Scientist: How does a nanobody grip a surface where greasy side chains lie among exposed backbone groups and positive charges? That is the problem posed by this TfoX N-terminal domain-containing protein from unclassified Armatimonadota.

The target sequence is: MAFDAELAERVRGVLEQFPLEAGESWGEIKMFGGLCFTLNGKMTVGLGKLRLMIRLSDVDSEEAMASDLVEPMDFTGKPLKNFAYVKEEGFASDEQLLEWIRKSATYVRTLPDKPKKPRKK

The starting nanobody is: EVQLVESGGGLVQPGGSLRLSCAASGGTISGYSIGWFRQAPGKEREFVAAISMSEGNTAYADSVKGRFTISADNSKNTAYLQMNSLKPEDTAVYYCAKEEGFRPSDWGQGTLVTVSS

Structure prediction before any mutation:
Amino acid sequence: MAFDAELAERVRGVLEQFPLEAGESWGEIKMFGGLCFTLNGKMTVGLGKLRLMIRLSDVDSEEAMASDLVEPMDFTGKPLKNFAYVKEEGFASDEQLLEWIRKSATYVRTLPDKPKKPRKK
Amino acid sequence: EVQLVESGGGLVQPGGSLRLSCAASGGTISGYSIGWFRQAPGKEREFVAAISMSEGNTAYADSVKGRFTISADNSKNTAYLQMNSLKPEDTAVYYCAKEEGFRPSDWGQGTLVTVSS
């Protein structure tokens, strides 16, 4: 199992409380070896078994790294900009989880929209 | 651990096509995603495409969308990247990796794709 089903239900519950702007919707896709939550098709938060992947602005990413609550998400020995893994203690409460989601959504809203896959039906 | 081996790279003219394979051994990859990445000379490694092996969900970098198609064959424990309408800027070493918990690992050795007239 690539992600924790109970944690997924927690995240869904928190996302339902998050205020969406007009035209926004949350999506889910199993991808990258986990469960991705998307805001209008743009990745925000993802779930593996023991960690939460979070997409953050430059400023929030630097702040998170200073907190010892996250680890860098790197490829080939370099940190991937704007992504981090949140340790279990960093999302132990729903309040913490909502705060990560709020930071991520705020950043993701500033990014260019992604075209959705064509749908025939 | 899983070993991944890329194949199918080569020299091709602009507008041409190549199909890359990412074959896995030492373990099944059906519970994971396979990602393709590339690194051009003097540039950082970048994401190209990914597929969830069981669900068939795909994601593509904007620069390849509409030209590249990723697919999976679980019976062969293999992922494929079909690259059509190749451009000189697609020239790179292409790597595949197993993705678990949004962390690529078990990187293959890479296969070189050169798009040149």

Colleague: All structures and binding outcomes here are computed, and none has been measured. Numbering is sequential along each chain, with no antibody scheme.

Scientist: The first round pairs Ala59Pro in CDR2 with Gly101Arg in CDR3. Binder Ala59 rests against target Phe32, and Gly101 shares a backbone hydrogen bond with target Gly33. True or false: the pair is predicted to cost binding.

Colleague: True, and heavily. No reliable pose emerges. Proline could strain the backbone, or arginine could be repelled by target Arg51, but the effects can't be separated.

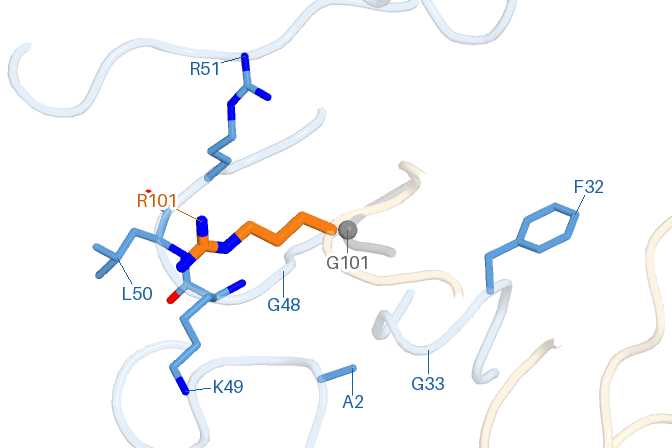
Gly101Arg near target Phe32, Gly33 and Arg51, with the old side chain gray, the new one orange and target residues blue. Only one of the repeated predictions is pictured each time, with dashes for its possible hydrogen bonds; a bond that most other predictions lack is treated as absent in the text.

Scientist: Say we combine Ser52Leu in CDR2 with Glu99Asp in CDR3. Ser52 grazes target Lys30 and Met31, while Glu99 lies against target Phe32. Predicted gain, loss or no real change?

Colleague: A large loss, with no dependable placement of the binder. Either mutation could be responsible.

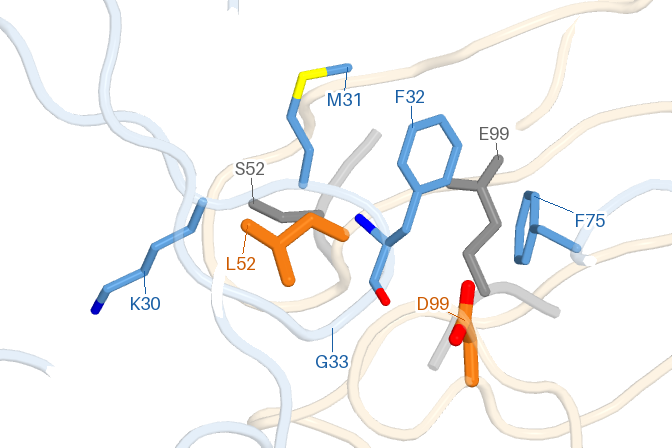
Ser52Leu and Glu99Asp near target Lys30, Met31, Phe32 and Phe75.

Scientist: Take Glu99Asp alone, shortening that side chain on target Phe32. Is it correct to say it outperforms the starting design in the predictions?

Colleague: Incorrect; it underperforms. Asp99 still meets Phe32, but the pose shifts, and binder Gly101 loses its hydrogen bond to target Gly33. A shorter acid may sit poorly beside the ring. The loss is milder than the pair's, suggesting Leu52 added to that damage.

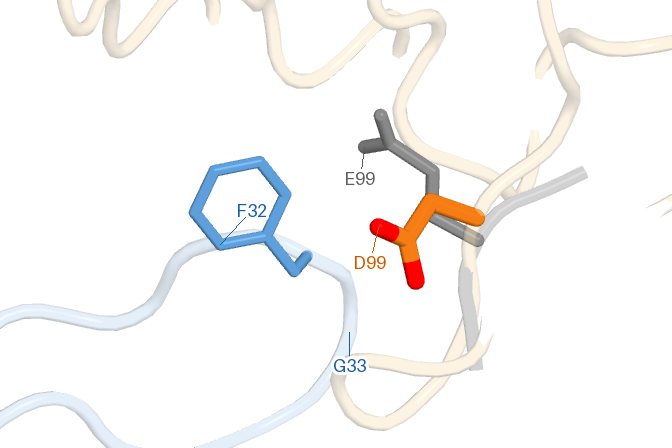
Glu99Asp beside target Phe32 and Gly33.

Scientist: Consider Ser33Asp in CDR1 with Ser52Asn. Ser33 touches target Phe32 and hydrogen-bonds to the backbone of Phe32 and Gly33; Ser52 only brushes target Lys30 and Met31. Tell me plainly whether they help or harm predicted binding.

Colleague: They help, and this becomes the current lead. Asp33 keeps those hydrogen bonds and adds contact with target Met31 and Gly33. Asn52 remains peripheral, while binder Asn57 also reaches Met31. A carboxylate is a good partner for backbone NH groups, but neither mutation can take sole credit.

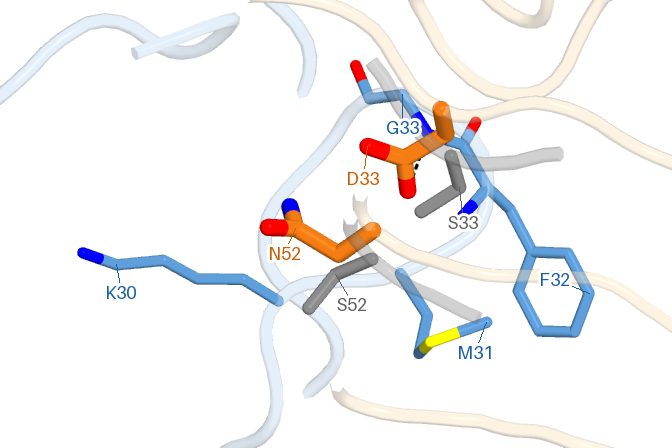
Ser33Asp and Ser52Asn beside target Lys30, Met31, Phe32 and Gly33.

Scientist: In CDR3, Phe102 nestles among target Phe32, Gly34, Cys36, Gly46, Leu47 and Met53, with backbone hydrogen bonds to Phe32 and Tyr85. True or false: relative to the current lead, Phe102Met would favor modelled binding.

Colleague: False; it strongly disfavors it. Met102 keeps the same partners, so local contacts don't explain the drop, although binder Phe37 loses target Phe75 and Thr76. A flexible chain may fill this hollow less well than a flat ring.

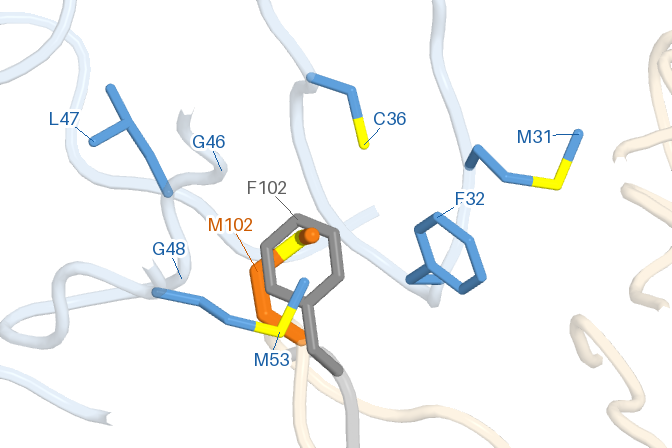
Phe102Met among target Phe32, Cys36, Leu47 and Met53.

Scientist: Asp33 lies along target Met31, Phe32 and Gly33, hydrogen-bonding to their stretch of backbone. True or false: Asp33Ile is predicted to cost binding.

Colleague: True, a great deal, and the model finds no trustworthy pose. Isoleucine's side chain cannot hydrogen-bond, so it probably leaves those backbone groups without a partner.

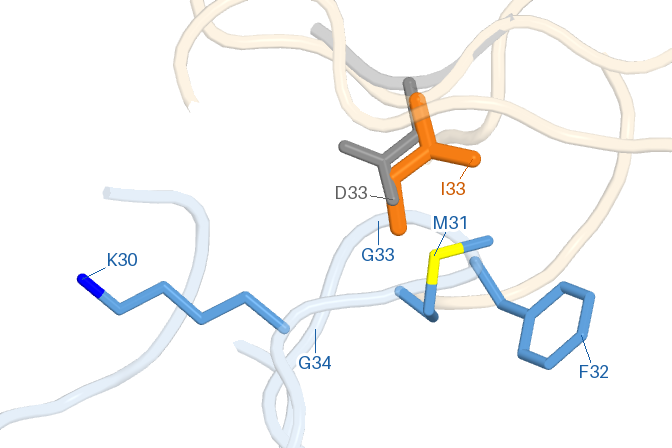
Asp33Ile, overlaid on the earlier design's pose, near target Met31, Phe32 and Gly33.

Scientist: Say we put Asn57His into CDR2, where Asn57 contacts target Ile29 and Met31 and hydrogen-bonds to the Lys30 backbone. Gain, loss or no real change in the prediction?

Colleague: A loss. His57 retains both packing contacts but gives up the hydrogen bond. Asparagine's amide seems better shaped for this strand edge.

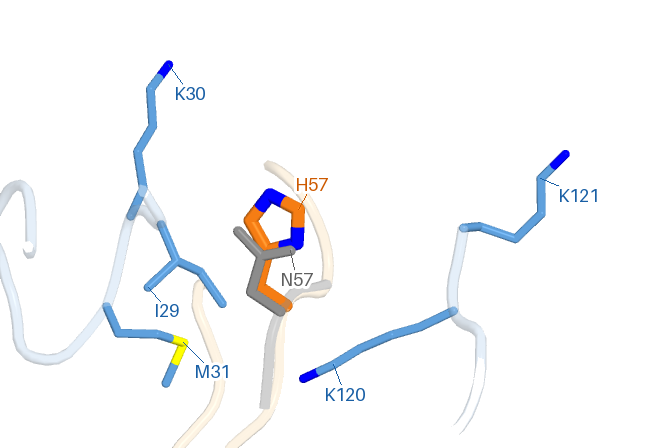
Asn57His beside target Ile29, Lys30 and Met31.

Scientist: Nearby in CDR2, Glu55 lies against target Lys30 and forms a salt bridge with it. Is the Glu55Asp variant predicted to outperform the current lead?

Colleague: No, it falls far short, without a convincing pose. The charge is unchanged, so the missing methylene may leave it too short to meet Lys30 comfortably.

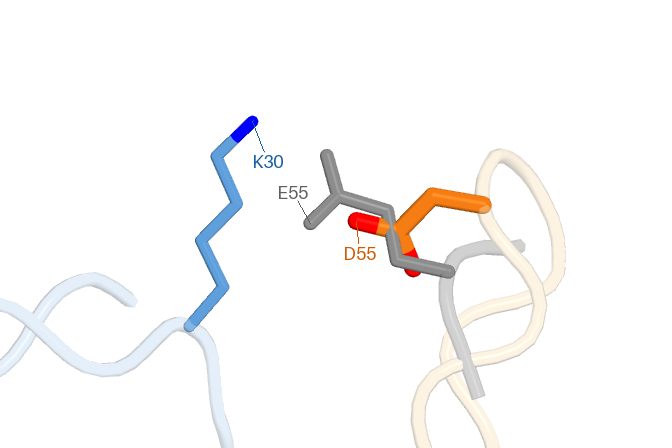
Glu55Asp near target Lys30.

Scientist: Tell me plainly whether Phe102Asn, replacing the ring among target Phe32, Cys36, Leu47 and Met53, helps or harms predicted binding.

Colleague: It harms it severely, and no credible complex forms. A small polar amide is probably a poor filler for a greasy hollow where even methionine falls short.

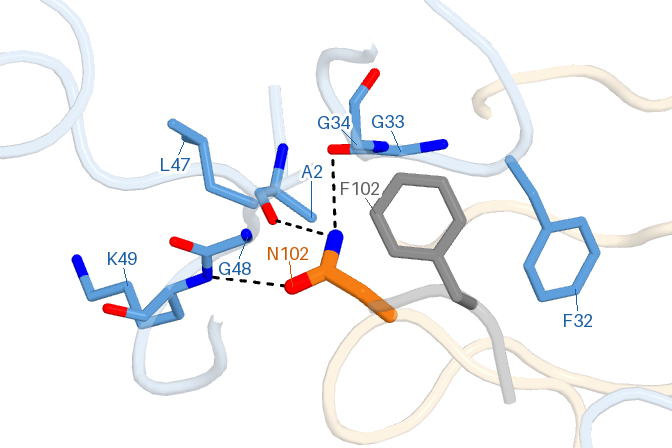
Phe102Asn near target Phe32, Gly34 and Leu47.

Scientist: In the current lead, Glu99 touches both Phe32 and Phe75 of the target. True or false: Glu99Lys would favor computed binding.

Colleague: False; it is much worse, and the pose becomes uncertain. A long, positively charged chain may fit badly between these rings on a lysine-bearing surface.

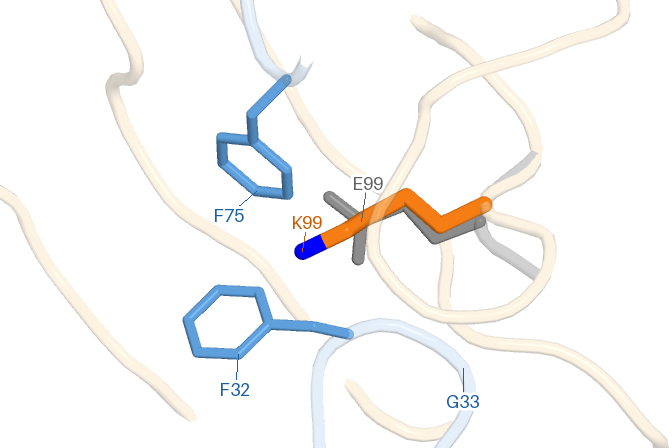
Glu99Lys, overlaid on the earlier design's pose, near target Phe32, Gly33 and Phe75.

Scientist: Now pair Glu55Asp with Gly101Phe. Glu55 has its salt bridge to target Lys30, and Gly101 its backbone bond to target Gly33. True or false: this is expected to cost binding.

Colleague: True, a large loss with no settled pose. Glu55Asp does that unaided, so this round says little about Phe101.

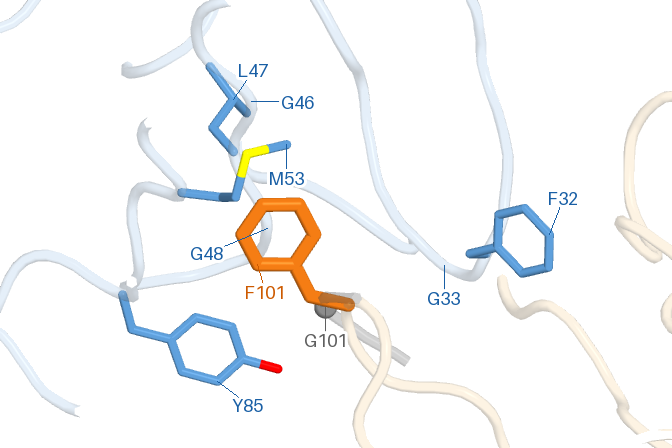
Gly101Phe near target Phe32, Gly33, Leu47, Met53 and Tyr85.

Scientist: Say we introduce Glu99Ser, trimming the side chain that touches target Phe32 and Phe75. Predicted gain, loss or no real change?

Colleague: A loss. Ser99 keeps Phe32 but no longer reaches Phe75, and binder Asn57 and Arg103 lose contact with target Met31 and Tyr85, respectively. Serine is probably too small to span the rings.

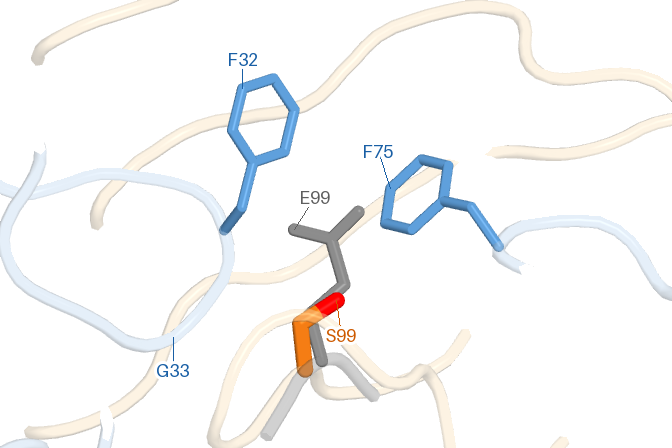
Glu99Ser beside target Phe32, Gly33 and Phe75.

Scientist: Try Glu100Asp with Phe102Met, both in CDR3. Glu100 skims target Phe32 and Gly33, while Phe102 occupies the hollow by Cys36 and Met53. Is it correct that this beats the current lead in the model?

Colleague: Incorrect; it trails badly. The pose shifts, Met102 lacks the Cys36 contact, and Asp100 stays marginal. Phe102Met is very costly alone, so Asp100 need not be to blame.

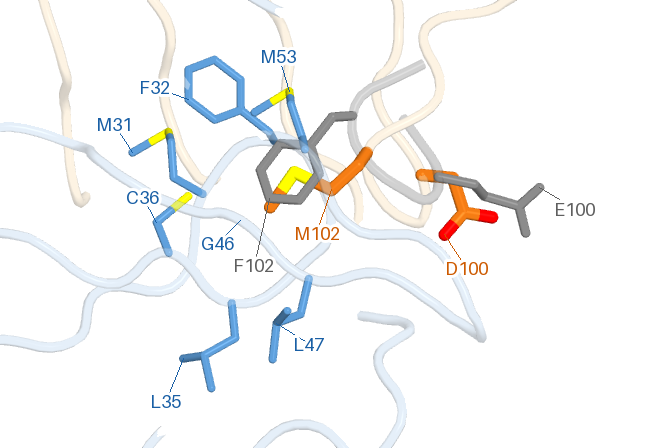
Glu100Asp and Phe102Met near target Phe32, Cys36, Leu47 and Met53.

Scientist: Asn52 makes only glancing contact with target Lys30 and Met31. Plainly, does Asn52Gln help or harm predicted binding?

Colleague: It harms it greatly, leaving no reliable pose. Such light contacts don't explain that. Perhaps space is tight, which would also fit the earlier result with leucine.

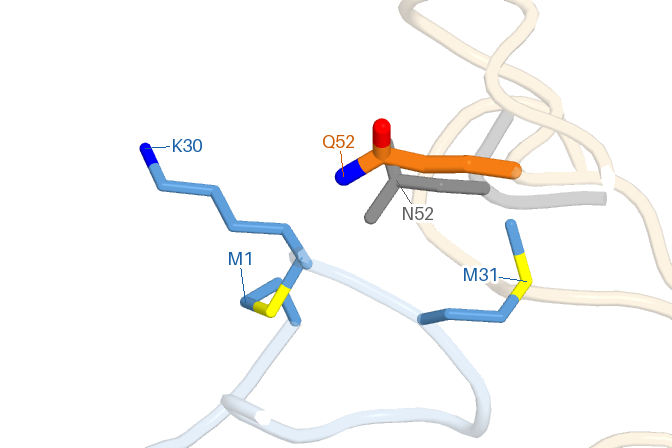
Asn52Gln near target Lys30 and Met31.

Scientist: Asn52Asp keeps the size but adds a charge at that same spot by target Lys30 and Met31. True or false: it would favor modelled binding.

Colleague: False; it disfavors it. Asp52 settles against Met31, but binder Asp33 loses its contacts with target Met31 and Phe32, including the hydrogen bond to Phe32. The two nearby carboxylates may repel each other.

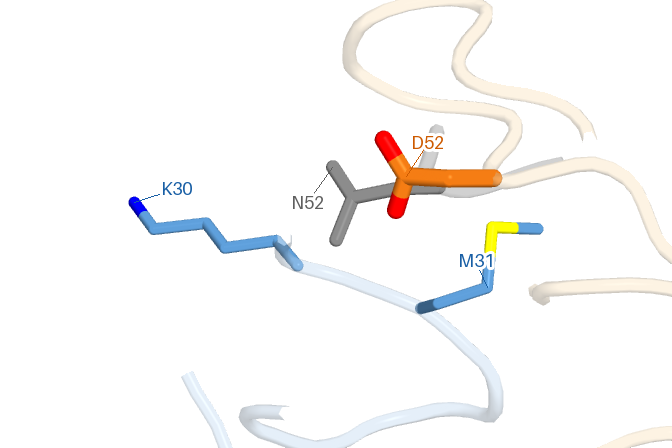
Asn52Asp beside target Lys30 and Met31.

Scientist: True or false: Glu99Ile, replacing the acid against target Phe32 and Phe75, is predicted to cost binding.

Colleague: False; it gains, and becomes the current lead. Ile99 touches both rings, and the backbone of binder Gly101 adds a hydrogen bond to target Tyr85, though a couple of contacts elsewhere go. Hydrocarbon likely suits this aromatic gap better than the charged or polar alternatives.

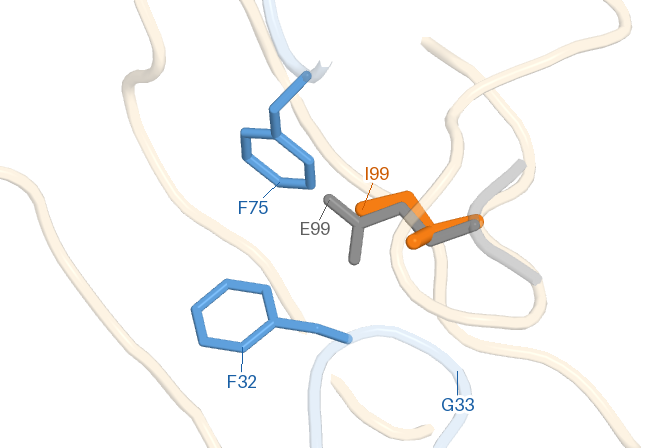
Glu99Ile beside target Phe32, Gly33 and Phe75.

Scientist: Say we make Glu55Arg, reversing the charge that pairs with target Lys30. Gain, loss or no real change in predicted binding?

Colleague: A loss. Arg55 still lies along Lys30, but like charges replace the salt bridge. The drop is milder than with aspartate in the previous lead, which suggests that length matters as well as charge.

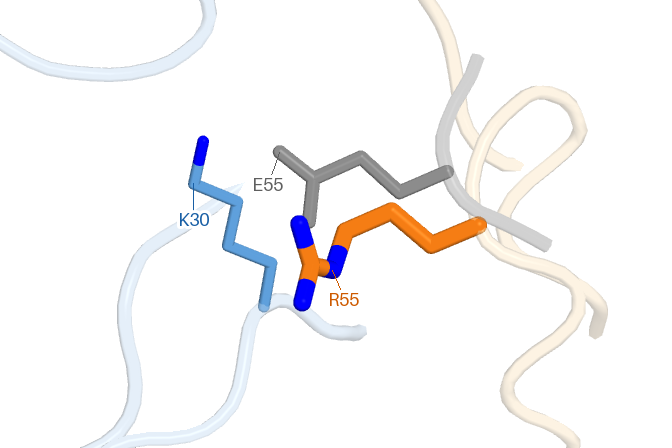
Glu55Arg beside target Lys30.

Scientist: Take Gly101Phe by itself. Gly101 now hydrogen-bonds through its backbone to target Gly33 and Tyr85. Is this variant predicted to outperform the current lead?

Colleague: Yes, and it takes over as the current lead. Phe101 keeps those bonds, adds one to the target Phe32 backbone, and lays its ring against target Gly46, Leu47, Gly48, Arg51, Leu52, Met53 and Tyr85. Binder Phe102 gives up Gly34, Gly46 and Leu47, so the two rings apparently share the hollow and cover more of it. Asp55 may have masked this benefit earlier, though that variant also lacked Ile99.

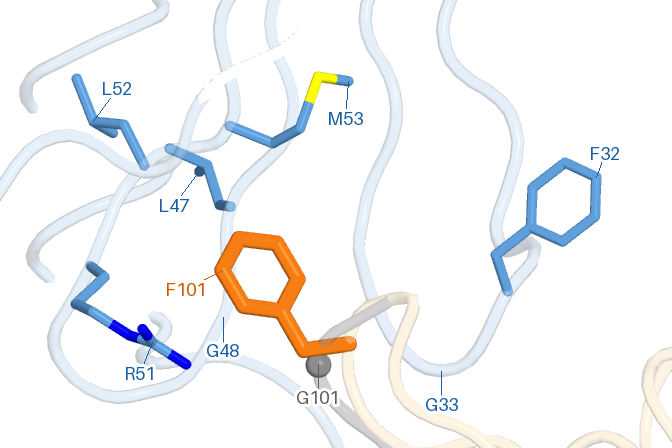
Gly101Phe among target Leu47, Gly48, Arg51, Leu52 and Met53.

Scientist: Asp33 still hugs target Met31, Phe32 and Gly33, with hydrogen bonds to the backbone there. Tell me plainly whether Asp33Pro helps or harms computed binding.

Colleague: It harms it badly, and no dependable pose remains. Like isoleucine, proline has no side-chain group for those hydrogen bonds, and it may also distort CDR1.

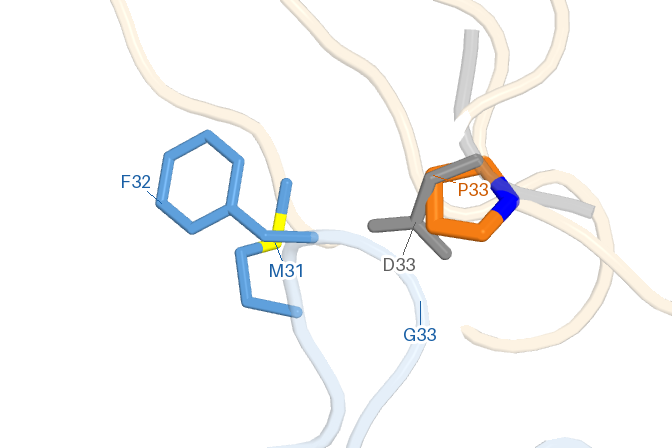
Asp33Pro near target Met31, Phe32 and Gly33.

Scientist: Which design comes out best overall?

Colleague: The one carrying Ser33Asp, Ser52Asn, Glu99Ile and Gly101Phe. It is predicted to bind far better than the start, with a confidently modelled interface.

Its sequence is: EVQLVESGGGLVQPGGSLRLSCAASGGTISGYDIGWFRQAPGKEREFVAAINMSEGNTAYADSVKGRFTISADNSKNTAYLQMNSLKPEDTAVYYCAKIEFFRPSDWGQGTLVTVSS

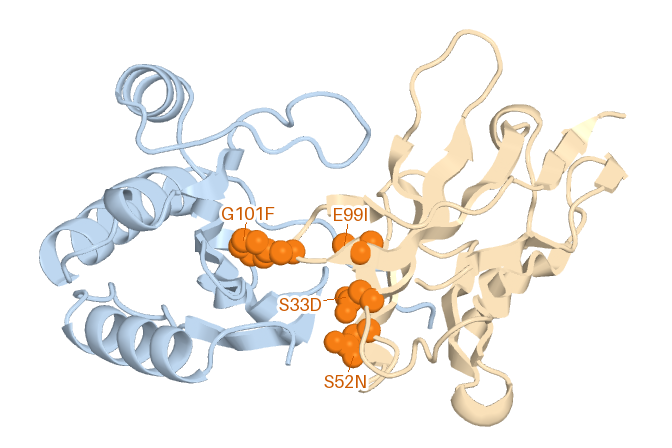
The whole final complex, with the target pale blue, the binder pale orange and side chains that differ from the start as orange spheres.

Scientist: So what does this target want from a binder?

Colleague: The predictions favor a nonpolar core with precisely sized polar groups around it. In the binder, that means aromatic rings at 101 and 102 for the hollow around target Met53, and isoleucine at 99 against target Phe32 and Phe75. Binder Phe37, Phe47, Ala50, Ala59 and Pro104 complete the packing around those two target rings, and Glu44 pairs with target Lys78, though none of these is mutated alone.

Along target Lys30 to Gly33, the predictions favor a small hydrogen-bonding residue such as aspartate at binder position 33, a compact neutral one at 52, glutamate at 55 and asparagine at 57. They disfavor isoleucine or proline at 33, extra length or negative charge at 52, a shortened or reversed charge at 55, histidine at 57, charged or small polar residues at 99, and giving up the ring at 102.